# An antibody Fv against a Halomonas DUF4376 domain-containing protein

The target is a DUF4376 domain-containing protein from Halomonas.

Target sequence: MSWLNDAEVKTADDLSREDKDKLISRIESQRKEQEAFGVVINGIRYSGDPCNRAALLEVVQFAREAQQTTFAAWKDSDGQFHANHPLSEVEQALHAIAQRRGALIALEGEYQAQVVRGEIGDINSLN

Starting antibody, VH then VL, each numbered sequentially along its chain: VH: QVQLLQSGAELVRPGSSVKISCKASGYAFSFYGIHWVKQRPGQGLEWIGQINLVEDSIHYNGNFRDKATLTADKSSSTAYMHLSSLTSEDSAVYFCARPLGPFTLAKYWGQGTLVTVSA VL: DIQMTQSPASLSVSVGETVTITCRASENIGKYLIWYQQKQGKSPQLLVYAASKLLDGVPSRFSGSGSGTQYSLKINSLQSEDFGSYYCQHYSEEHATFGAGTKLEIK

The predicted pose of the binder on its target:
Amino acid sequence: MSWLNDAEVKTADDLSREDKDKLISRIESQRKEQEAFGVVINGIRYSGDPCNRAALLEVVQFAREAQQTTFAAWKDSDGQFHANHPLSEVEQALHAIAQRRGALIALEGEYQAQVVRGEIGDINSLN
Amino acid sequence: QVQLLQSGAELVRPGSSVKISCKASGYAFSFYGIHWVKQRPGQGLEWIGQINLVEDSIHYNGNFRDKATLTADKSSSTAYMHLSSLTSEDSAVYFCARPLGPFTLAKYWGQGTLVTVSA
Amino acid sequence: DIQMTQSPASLSVSVGETVTITCRASENIGKYLIWYQQKQGKSPQLLVYAASKLLDGVPSRFSGSGSGTQYSLKINSLQSEDFGSYYCQHYSEEHATFGAGTKLEIK
């Protein structure tokens, strides 16, 4: 009868691993969502998603090389346009995005360790 | 299903203190902040402050700086507000709320905690 | 601290009428303004954010507008479920301020 029991019922370890993997994936998704919101500086939002982080870095590098201190037009992450936008604010936003991302990643790591150890803080009423 | 479950009603004497809890479930508690809001009977909403668990920062409405103390326990997914030196002006319903992101945009609210300060 | 001046304090109106509630900020707050609805005995519910963006599921008869220091919430063709209190709120990463509220009552 043992092969039938094995075929019909997952072991407790198998169920625990499936639940753990699901939680880890959920934690990462929530971290990415919160990362993507980004920061607000002087009423202007700078999204923190990977694409925008790369774009911000590129335009800062270009402005520095061209010795420009303003952007003639700046489109923010909520779609609003700003004239003569200061480079210094974009640099401030990049710094803040990096700090926030670092803090979120550290918290994700803490959650993931708790999940692996079975010390789970309930972050989800699992579906 | 994001839920914020607050502690029960309090009936307290003037000069005492009270600690209200806000237990979060259905999301990664440490990724978000918690806001606290006061509403006296028949009156409007008044922002008390917020605790940001990502950057570990706390901001208060100046009117509450000497009245309220915000804390949180990340391991129990619970935020707390301690109100000190209670007077009849502190009789109100107190709400906790969670924003959608790092900004003060509160989509999810607790059910409220009634505090009655009675001689 | 930023102050929010909300008017009127109350309105008595009939179903089907159009209502406008206003908020004035003591300084320029851009688009960082929220409108909440609160039914008696309930927690506030978000209606509008970023001054003009409706939360998913909010009826299209609600609209927000304004920028700078002047903001409005408009309710077209008022329905019976729209009675209650309305609050504007300024928000930033460090502070939030509510308007005093507008109580919308059935005439």

Every structure and every effect on binding described here was computed, not measured.

## CDR-H1 and the tip of CDR-H3

Round 1 paired two VH swaps, Y32H in CDR-H1 and P102F in CDR-H3. Y32 rested on the target's Q34, and P102 lay against its F37 and R100. In terms of binding the target, the pair presumably made the binder inferior to the parent sequence, which stayed as it was. H32 kept Q34, but F102 left F37 for G38, V39 and V40 while holding R100. The pose shifted, and VH S30 lost its side-chain hydrogen bond to the target's Y111. Phenylalanine's extra bulk at 102 may have forced that shift, though the swaps were not separated.

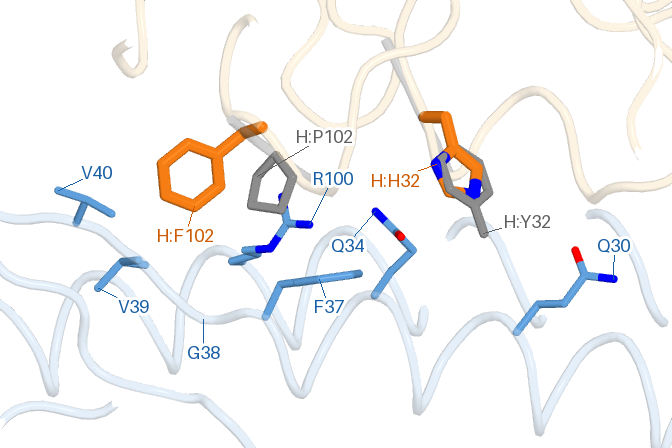
VH Y32H and P102F (old side chains gray, new ones orange) near the target's Q34, F37, V40 and R100 (blue). Only one of the repeated predictions is pictured each time, with dashes for its possible hydrogen bonds; a bond that most other predictions lack is treated as absent in the text.

Round 2 combined VH F31L in CDR-H1 with VL H95S in CDR-L3. F31 reached across two target helices, touching I27, Q30, R31, L104, L107, E108 and Y111; VL H95 had no steady contact. I'd call the pair neutral for binding the target, as predicted, and the parent sequence was kept. L31 held only Q30, R31 and L107, while VH Y32 gained a hydrogen bond to the target's E33. Leucine is smaller but still greasy, which probably suited the site well enough.

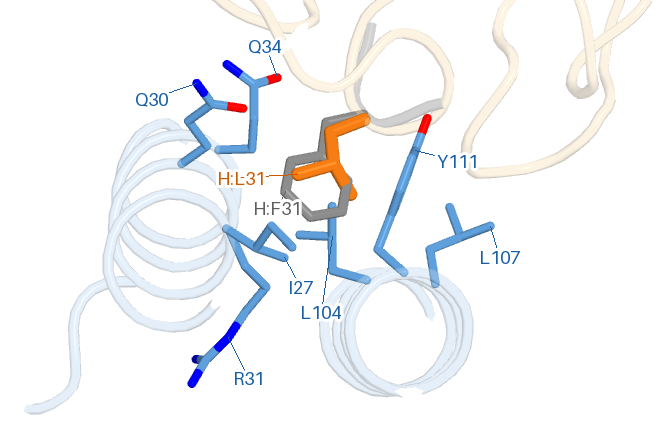
VH F31L beside the target's I27, Q30, R31, Q34, L104, L107 and Y111.

Round 3 brought VH Y32F, VH L100I in CDR-H3 and VL K31R in CDR-L1. Y32 sat on the target's Q34, L100 made a backbone hydrogen bond to that same residue, and VL K31 lay along D78 and Q80. Binding with the three swaps was predicted to hold, so the parent sequence did not change. F32 and I100 repeated the old contacts, and R31 added a hydrogen bond to the backbone of D78. VH E55 lost its salt bridge with the target's R100. All three swaps were conservative, which likely explains the small effect.

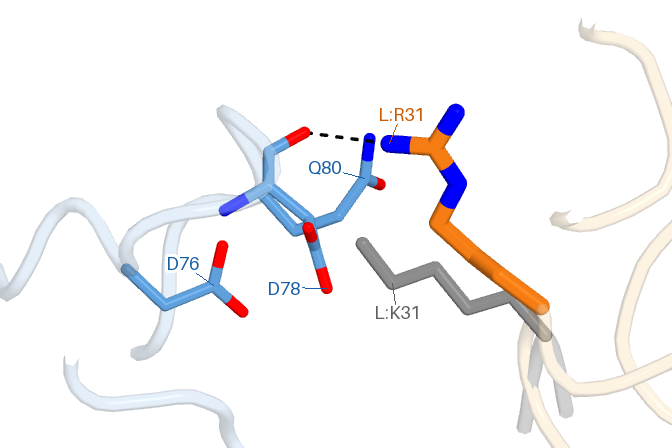
VL K31R near the target's D76, D78 and Q80.

Round 4 joined VH S30D in CDR-H1 to VH G101S in CDR-H3. S30 touched the target's L107 and Y111 and hydrogen-bonded to Y111 through both backbone and side chain; G101 only grazed Q34 and F37. The pair likely made a looser binder than the parent sequence, which was retained. D30 kept every contact of S30, and S101 settled on F37, but VH F103 let go of the target's R45. The contacts do not clearly explain the predicted loss.

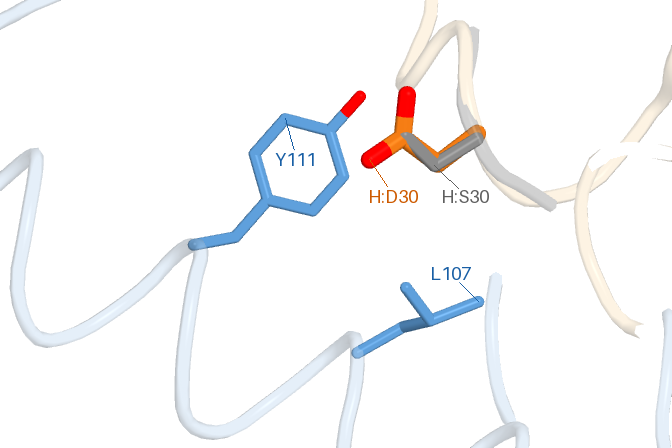
VH S30D beside the target's L107 and Y111.

## The helix face under CDR-H1

Round 5 changed three contact residues: VH F31N, VH E55R in CDR-H2 and VL Y32H in CDR-L1. F31 spanned the two helices as before, E55 formed a salt bridge with the target's R100, and VL Y32 touched V40 and G43, with a hydrogen bond to the G43 backbone. For the binder in complex with the target, the triple variant was modelled as a strongly affinity-reducing change, and the parent sequence stood. No reliable pose emerged, so new contacts cannot be read. One plausible contributor is E55R, which sets a positive charge facing R100.

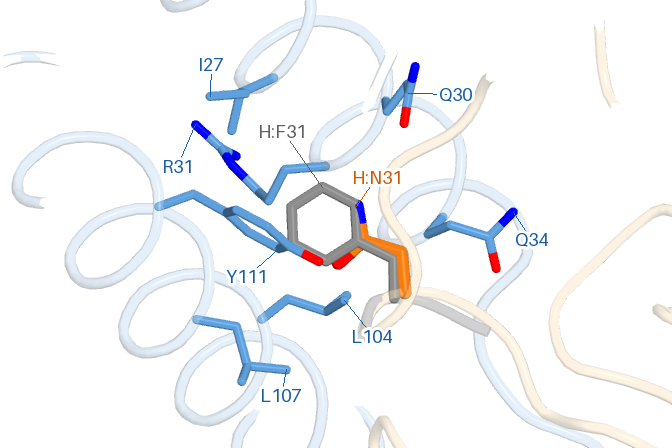
VH F31N, laid onto the earlier design's pose, near the target's I27, Q30, R31, L104, L107 and Y111.

Round 6 took VH Y27V, VH V54I and VH L100F together. Y27, in CDR-H1, lightly touched the target's Q30 and I123; V54, in CDR-H2, sat on L104 and L107; L100 gave its backbone hydrogen bond to Q34. In terms of binding the target, the trio presumably made the binder far inferior to the parent sequence, which was kept. The model again offered no dependable pose, so the loss cannot be assigned to any one swap.

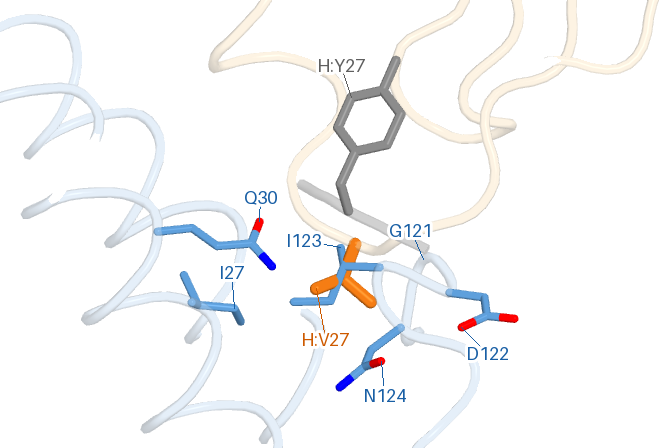
VH Y27V, laid onto the earlier design's pose, near the target's I27, Q30, D122, I123 and N124.

Round 7 set VH F31Y beside VL E93D in CDR-L3. F31 still had its broad contact with both helices, and VL E93 only skimmed the target's V40. I'd call the pair neutral for binding the target, again by prediction, and the parent sequence carried on. Y31 kept most of the old surface and added a hydrogen bond to the backbone of I27, while D93 rested more firmly on V40. Against that, VH S30 lost its side-chain hydrogen bond to Y111. Tyrosine keeps the aromatic ring, which probably preserved the fit.

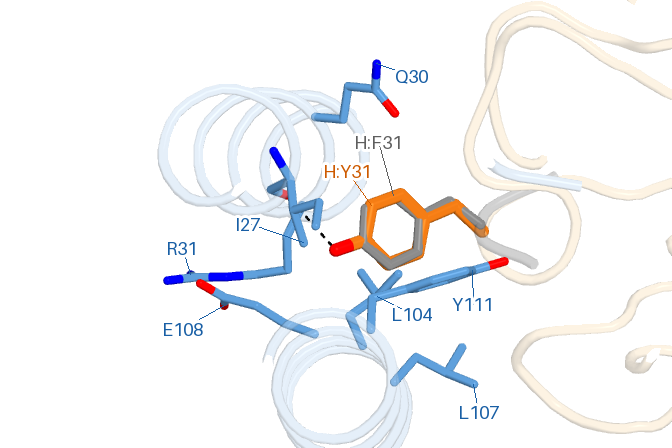
VH F31Y beside the target's I27, Q30, R31, L104, L107, E108 and Y111.

Round 8 made three CDR-H1 swaps in VH: A28T, F31T and Y32L. A28 gave a backbone hydrogen bond to the target's Q30 and touched Y111; F31 covered the helices; Y32 lay on Q34. Binding with this set was predicted to worsen severely, and the parent sequence remained. There was no trustworthy pose to inspect. Threonine at 31 is small and partly polar, a likely poor substitute for phenylalanine's greasy surface, but the other two swaps may share the blame.

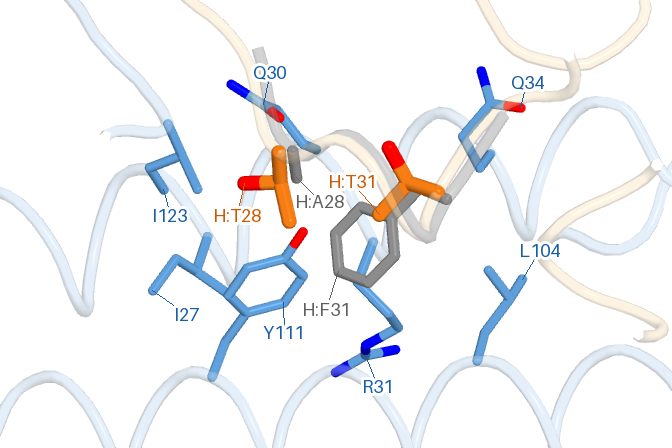
VH A28T and F31T, laid onto the earlier design's pose, near the target's Q30, R31, Q34, L104 and Y111.

Round 9 put VH G26D, at the start of CDR-H1, with VH F31H. G26 brushed the target's R26 and S125, and F31 held its usual helix contacts. The pair likely made a much looser binder than the parent sequence, which was not replaced. Once more the pose was too uncertain to read. Histidine is more polar than phenylalanine, which may have cost contact with the leucines, though G26D was never tested apart from it.

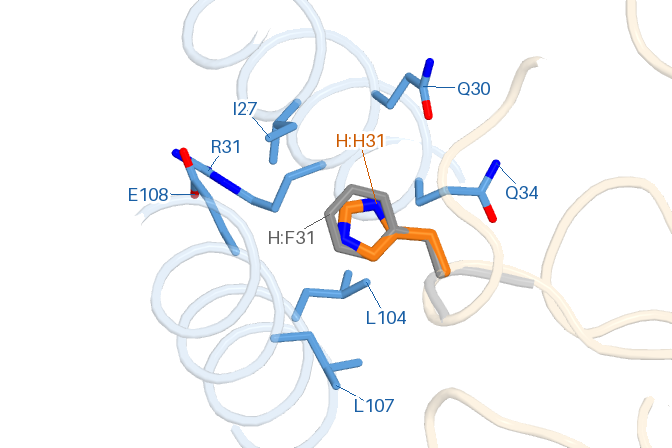
VH F31H, laid onto the earlier design's pose, near the target's I27, Q30, R31, Q34, L104 and L107.

## CDR-H1 together with the VL edge

Round 10 combined VH S30A, VH F31L and VL G30K in CDR-L1. S30 held the target's L107 and Y111, F31 spanned the helices, and VL G30 had no steady contact. For the binder in complex with the target, the triple variant was predicted to be an affinity-enhancing change, and it became the parent sequence. A30 gave up the side-chain hydrogen bond but kept the rest. L31 held Q30, R31 and L107 and gained a backbone hydrogen bond to Q34. VL K30 now lay on Q80, with a backbone hydrogen bond to it. F31L had looked neutral beside VL H95S, so the gain may owe more to S30A, VL G30K or the combination.

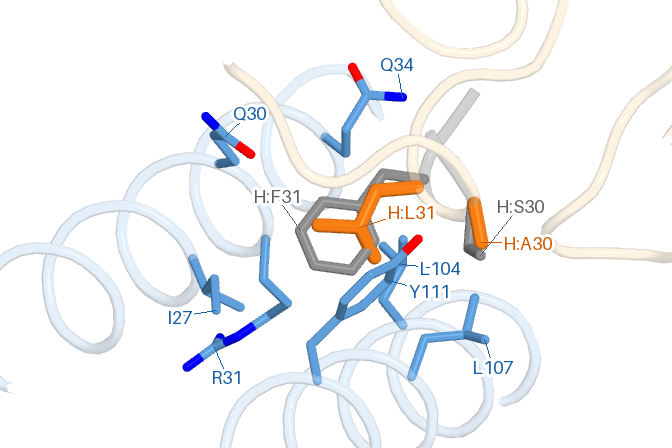
VH S30A and F31L near the target's Q30, R31, Q34, L104, L107 and Y111.

Round 11 tried VH Y27H with VH L100F. In the new parent sequence, Y27 only grazed the target's Q30, and L100 rested on F37. In terms of binding the target, the pair presumably made the binder inferior to the parent sequence, which was left alone. H27 formed a backbone-to-backbone hydrogen bond with S125, and F100 still touched F37. These contacts give no clear reason for the predicted loss.

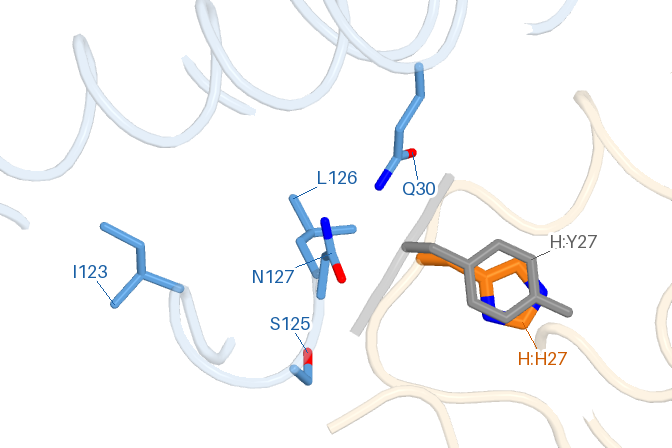
VH Y27H near the target's Q30, I123, S125, L126 and N127.

Round 12 introduced VH G33P in CDR-H1 and VH P102N in CDR-H3. G33 had no steady contact, while P102 lay against the target's F37 and R100. I'd call the pair a predicted winner for binding the target, and both swaps were carried forward. P33 lightly met Q34, and N102 kept both of P102's neighbours. Elsewhere, VH K74, a framework residue, gained a salt bridge with the target's E110. That pairing of opposite charges may have helped, but neither swap can be credited alone.

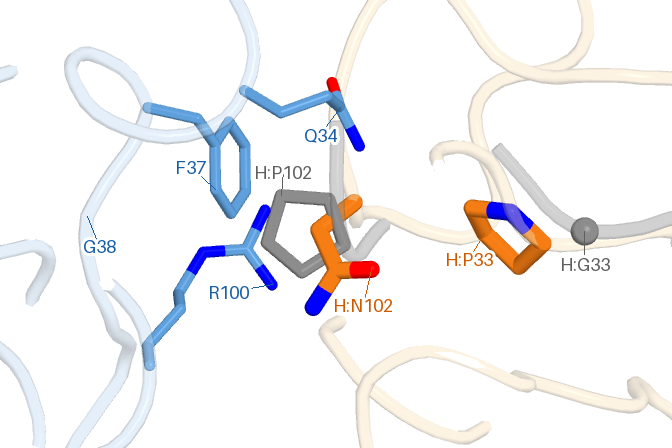
VH G33P and P102N near the target's Q34, F37, G38 and R100.

## Position 31 and the ends of the loops

Round 13 tested VH L31I with VL K31R. L31 touched the target's Q30, R31 and L107 and made a backbone hydrogen bond to Q34; VL K31 merely grazed Q80. Binding with the two swaps was predicted to worsen, and the parent sequence stayed. I31 kept the backbone hydrogen bond and L107 but lost Q30 and R31, while VL R31 did no more than the lysine had. Isoleucine is as greasy as leucine but differently shaped, so shape probably matters here too.

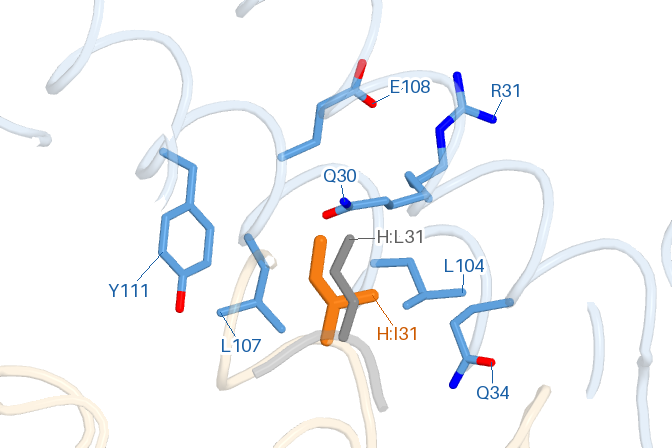
VH L31I near the target's Q30, R31, Q34, L104, L107 and Y111.

Round 14 gathered VH A30M, VH Y32N and VL Y32E. A30 touched L107 and Y111, with a backbone hydrogen bond to the latter. VH Y32 lay on Q30 and Q34 and hydrogen-bonded to E33, and VL Y32 rested on D78 with a hydrogen bond to it. Together they likely made a much looser binder than the parent sequence, by prediction, and were dropped. No pose could be relied on. VL Y32E would set a negative charge near the target's D78, a probable source of repulsion, though not an isolated one.

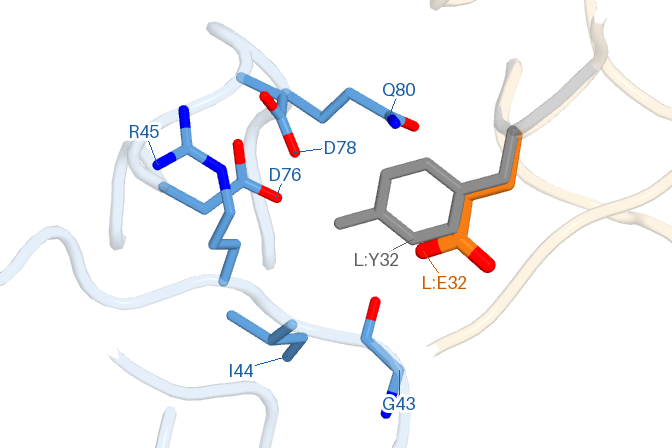
VL Y32E, laid onto the earlier design's pose, near the target's G43, R45, D76, D78 and Q80.

Round 15 matched VH G26R with VL E94N in CDR-L3. G26 made only light contact with the target's R26, Q30, D122 and L126, and VL E94 had no steady contact. For the binder in complex with the target, the pair was predicted to be an affinity-enhancing change and joined the parent sequence. VH R26 formed backbone hydrogen bonds with the target's R26 and D122; N94 still touched nothing steadily. Arginine's positive charge may also suit the neighbourhood of D122, although no salt bridge was modelled.

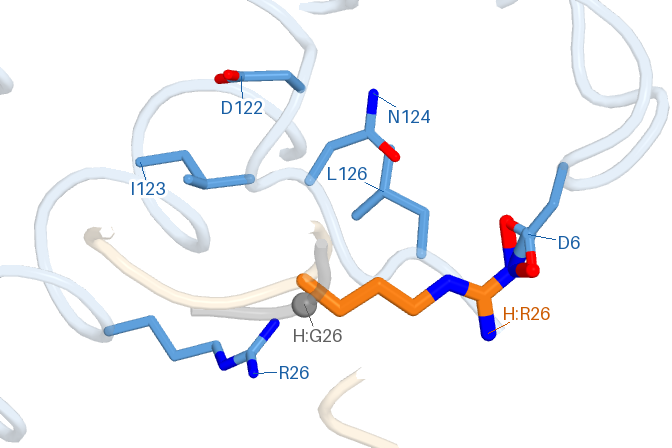
VH G26R near the target's D6, R26, D122, I123, N124 and L126.

## The finished interface

The round 15 sequence was the best overall, with predicted binding far better than the start's and a confidently modelled interface.

Final antibody, VH then VL: VH: QVQLLQSGAELVRPGSSVKISCKASRYAFALYPIHWVKQRPGQGLEWIGQINLVEDSIHYNGNFRDKATLTADKSSSTAYMHLSSLTSEDSAVYFCARPLGNFTLAKYWGQGTLVTVSA VL: DIQMTQSPASLSVSVGETVTITCRASENIKKYLIWYQQKQGKSPQLLVYAASKLLDGVPSRFSGSGSGTQYSLKINSLQSEDFGSYYCQHYSENHATFGAGTKLEIK

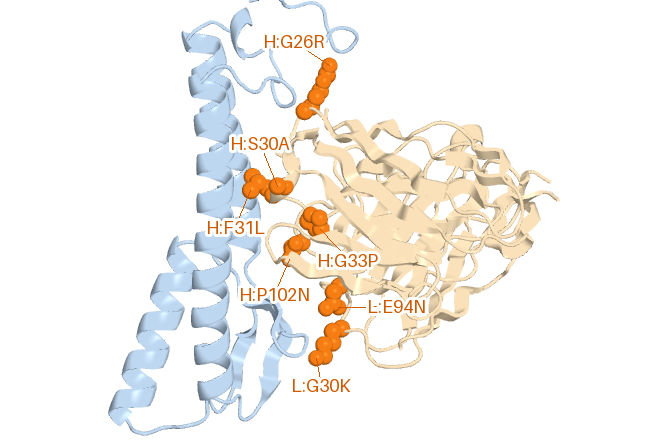
The whole final complex, with the target pale blue, the binder pale orange and the side chains that differ from the start as orange spheres.

## What this target wants from a binder

The predictions favor a VH CDR-H1 laid across the target's two helices. Position 31 wants a sizeable greasy side chain: leucine, phenylalanine and tyrosine all served, isoleucine appeared in a weaker pair, and asparagine, threonine and histidine appeared only in sets that fell badly. Position 32 seems best kept aromatic, since phenylalanine was tolerated while histidine, leucine and asparagine came with losses. At 30, small alanine did well in company, whereas aspartate and methionine did not. At 26, arginine looks preferable to aspartate near the target's D122, though both were tested with partners.

In CDR-H3, the predictions favor asparagine over phenylalanine at 102, and keeping F103 against the target's F37, V40 and R45. At 100, isoleucine was tolerated, while phenylalanine appeared in two losing sets. VH E55 and K74 offer charges that match the target's R100 and E110, although round 3 lost the E55 salt bridge at no predicted cost.

On VL, a lysine at 30 beside Q80 and a tyrosine at 32 beside D78 look worth keeping. The main things to avoid are small or polar side chains at VH 31, and charges that match the target's own, such as arginine facing R100 or glutamate facing D78. Most of these swaps were tested in company, so each lesson is a lead rather than a rule.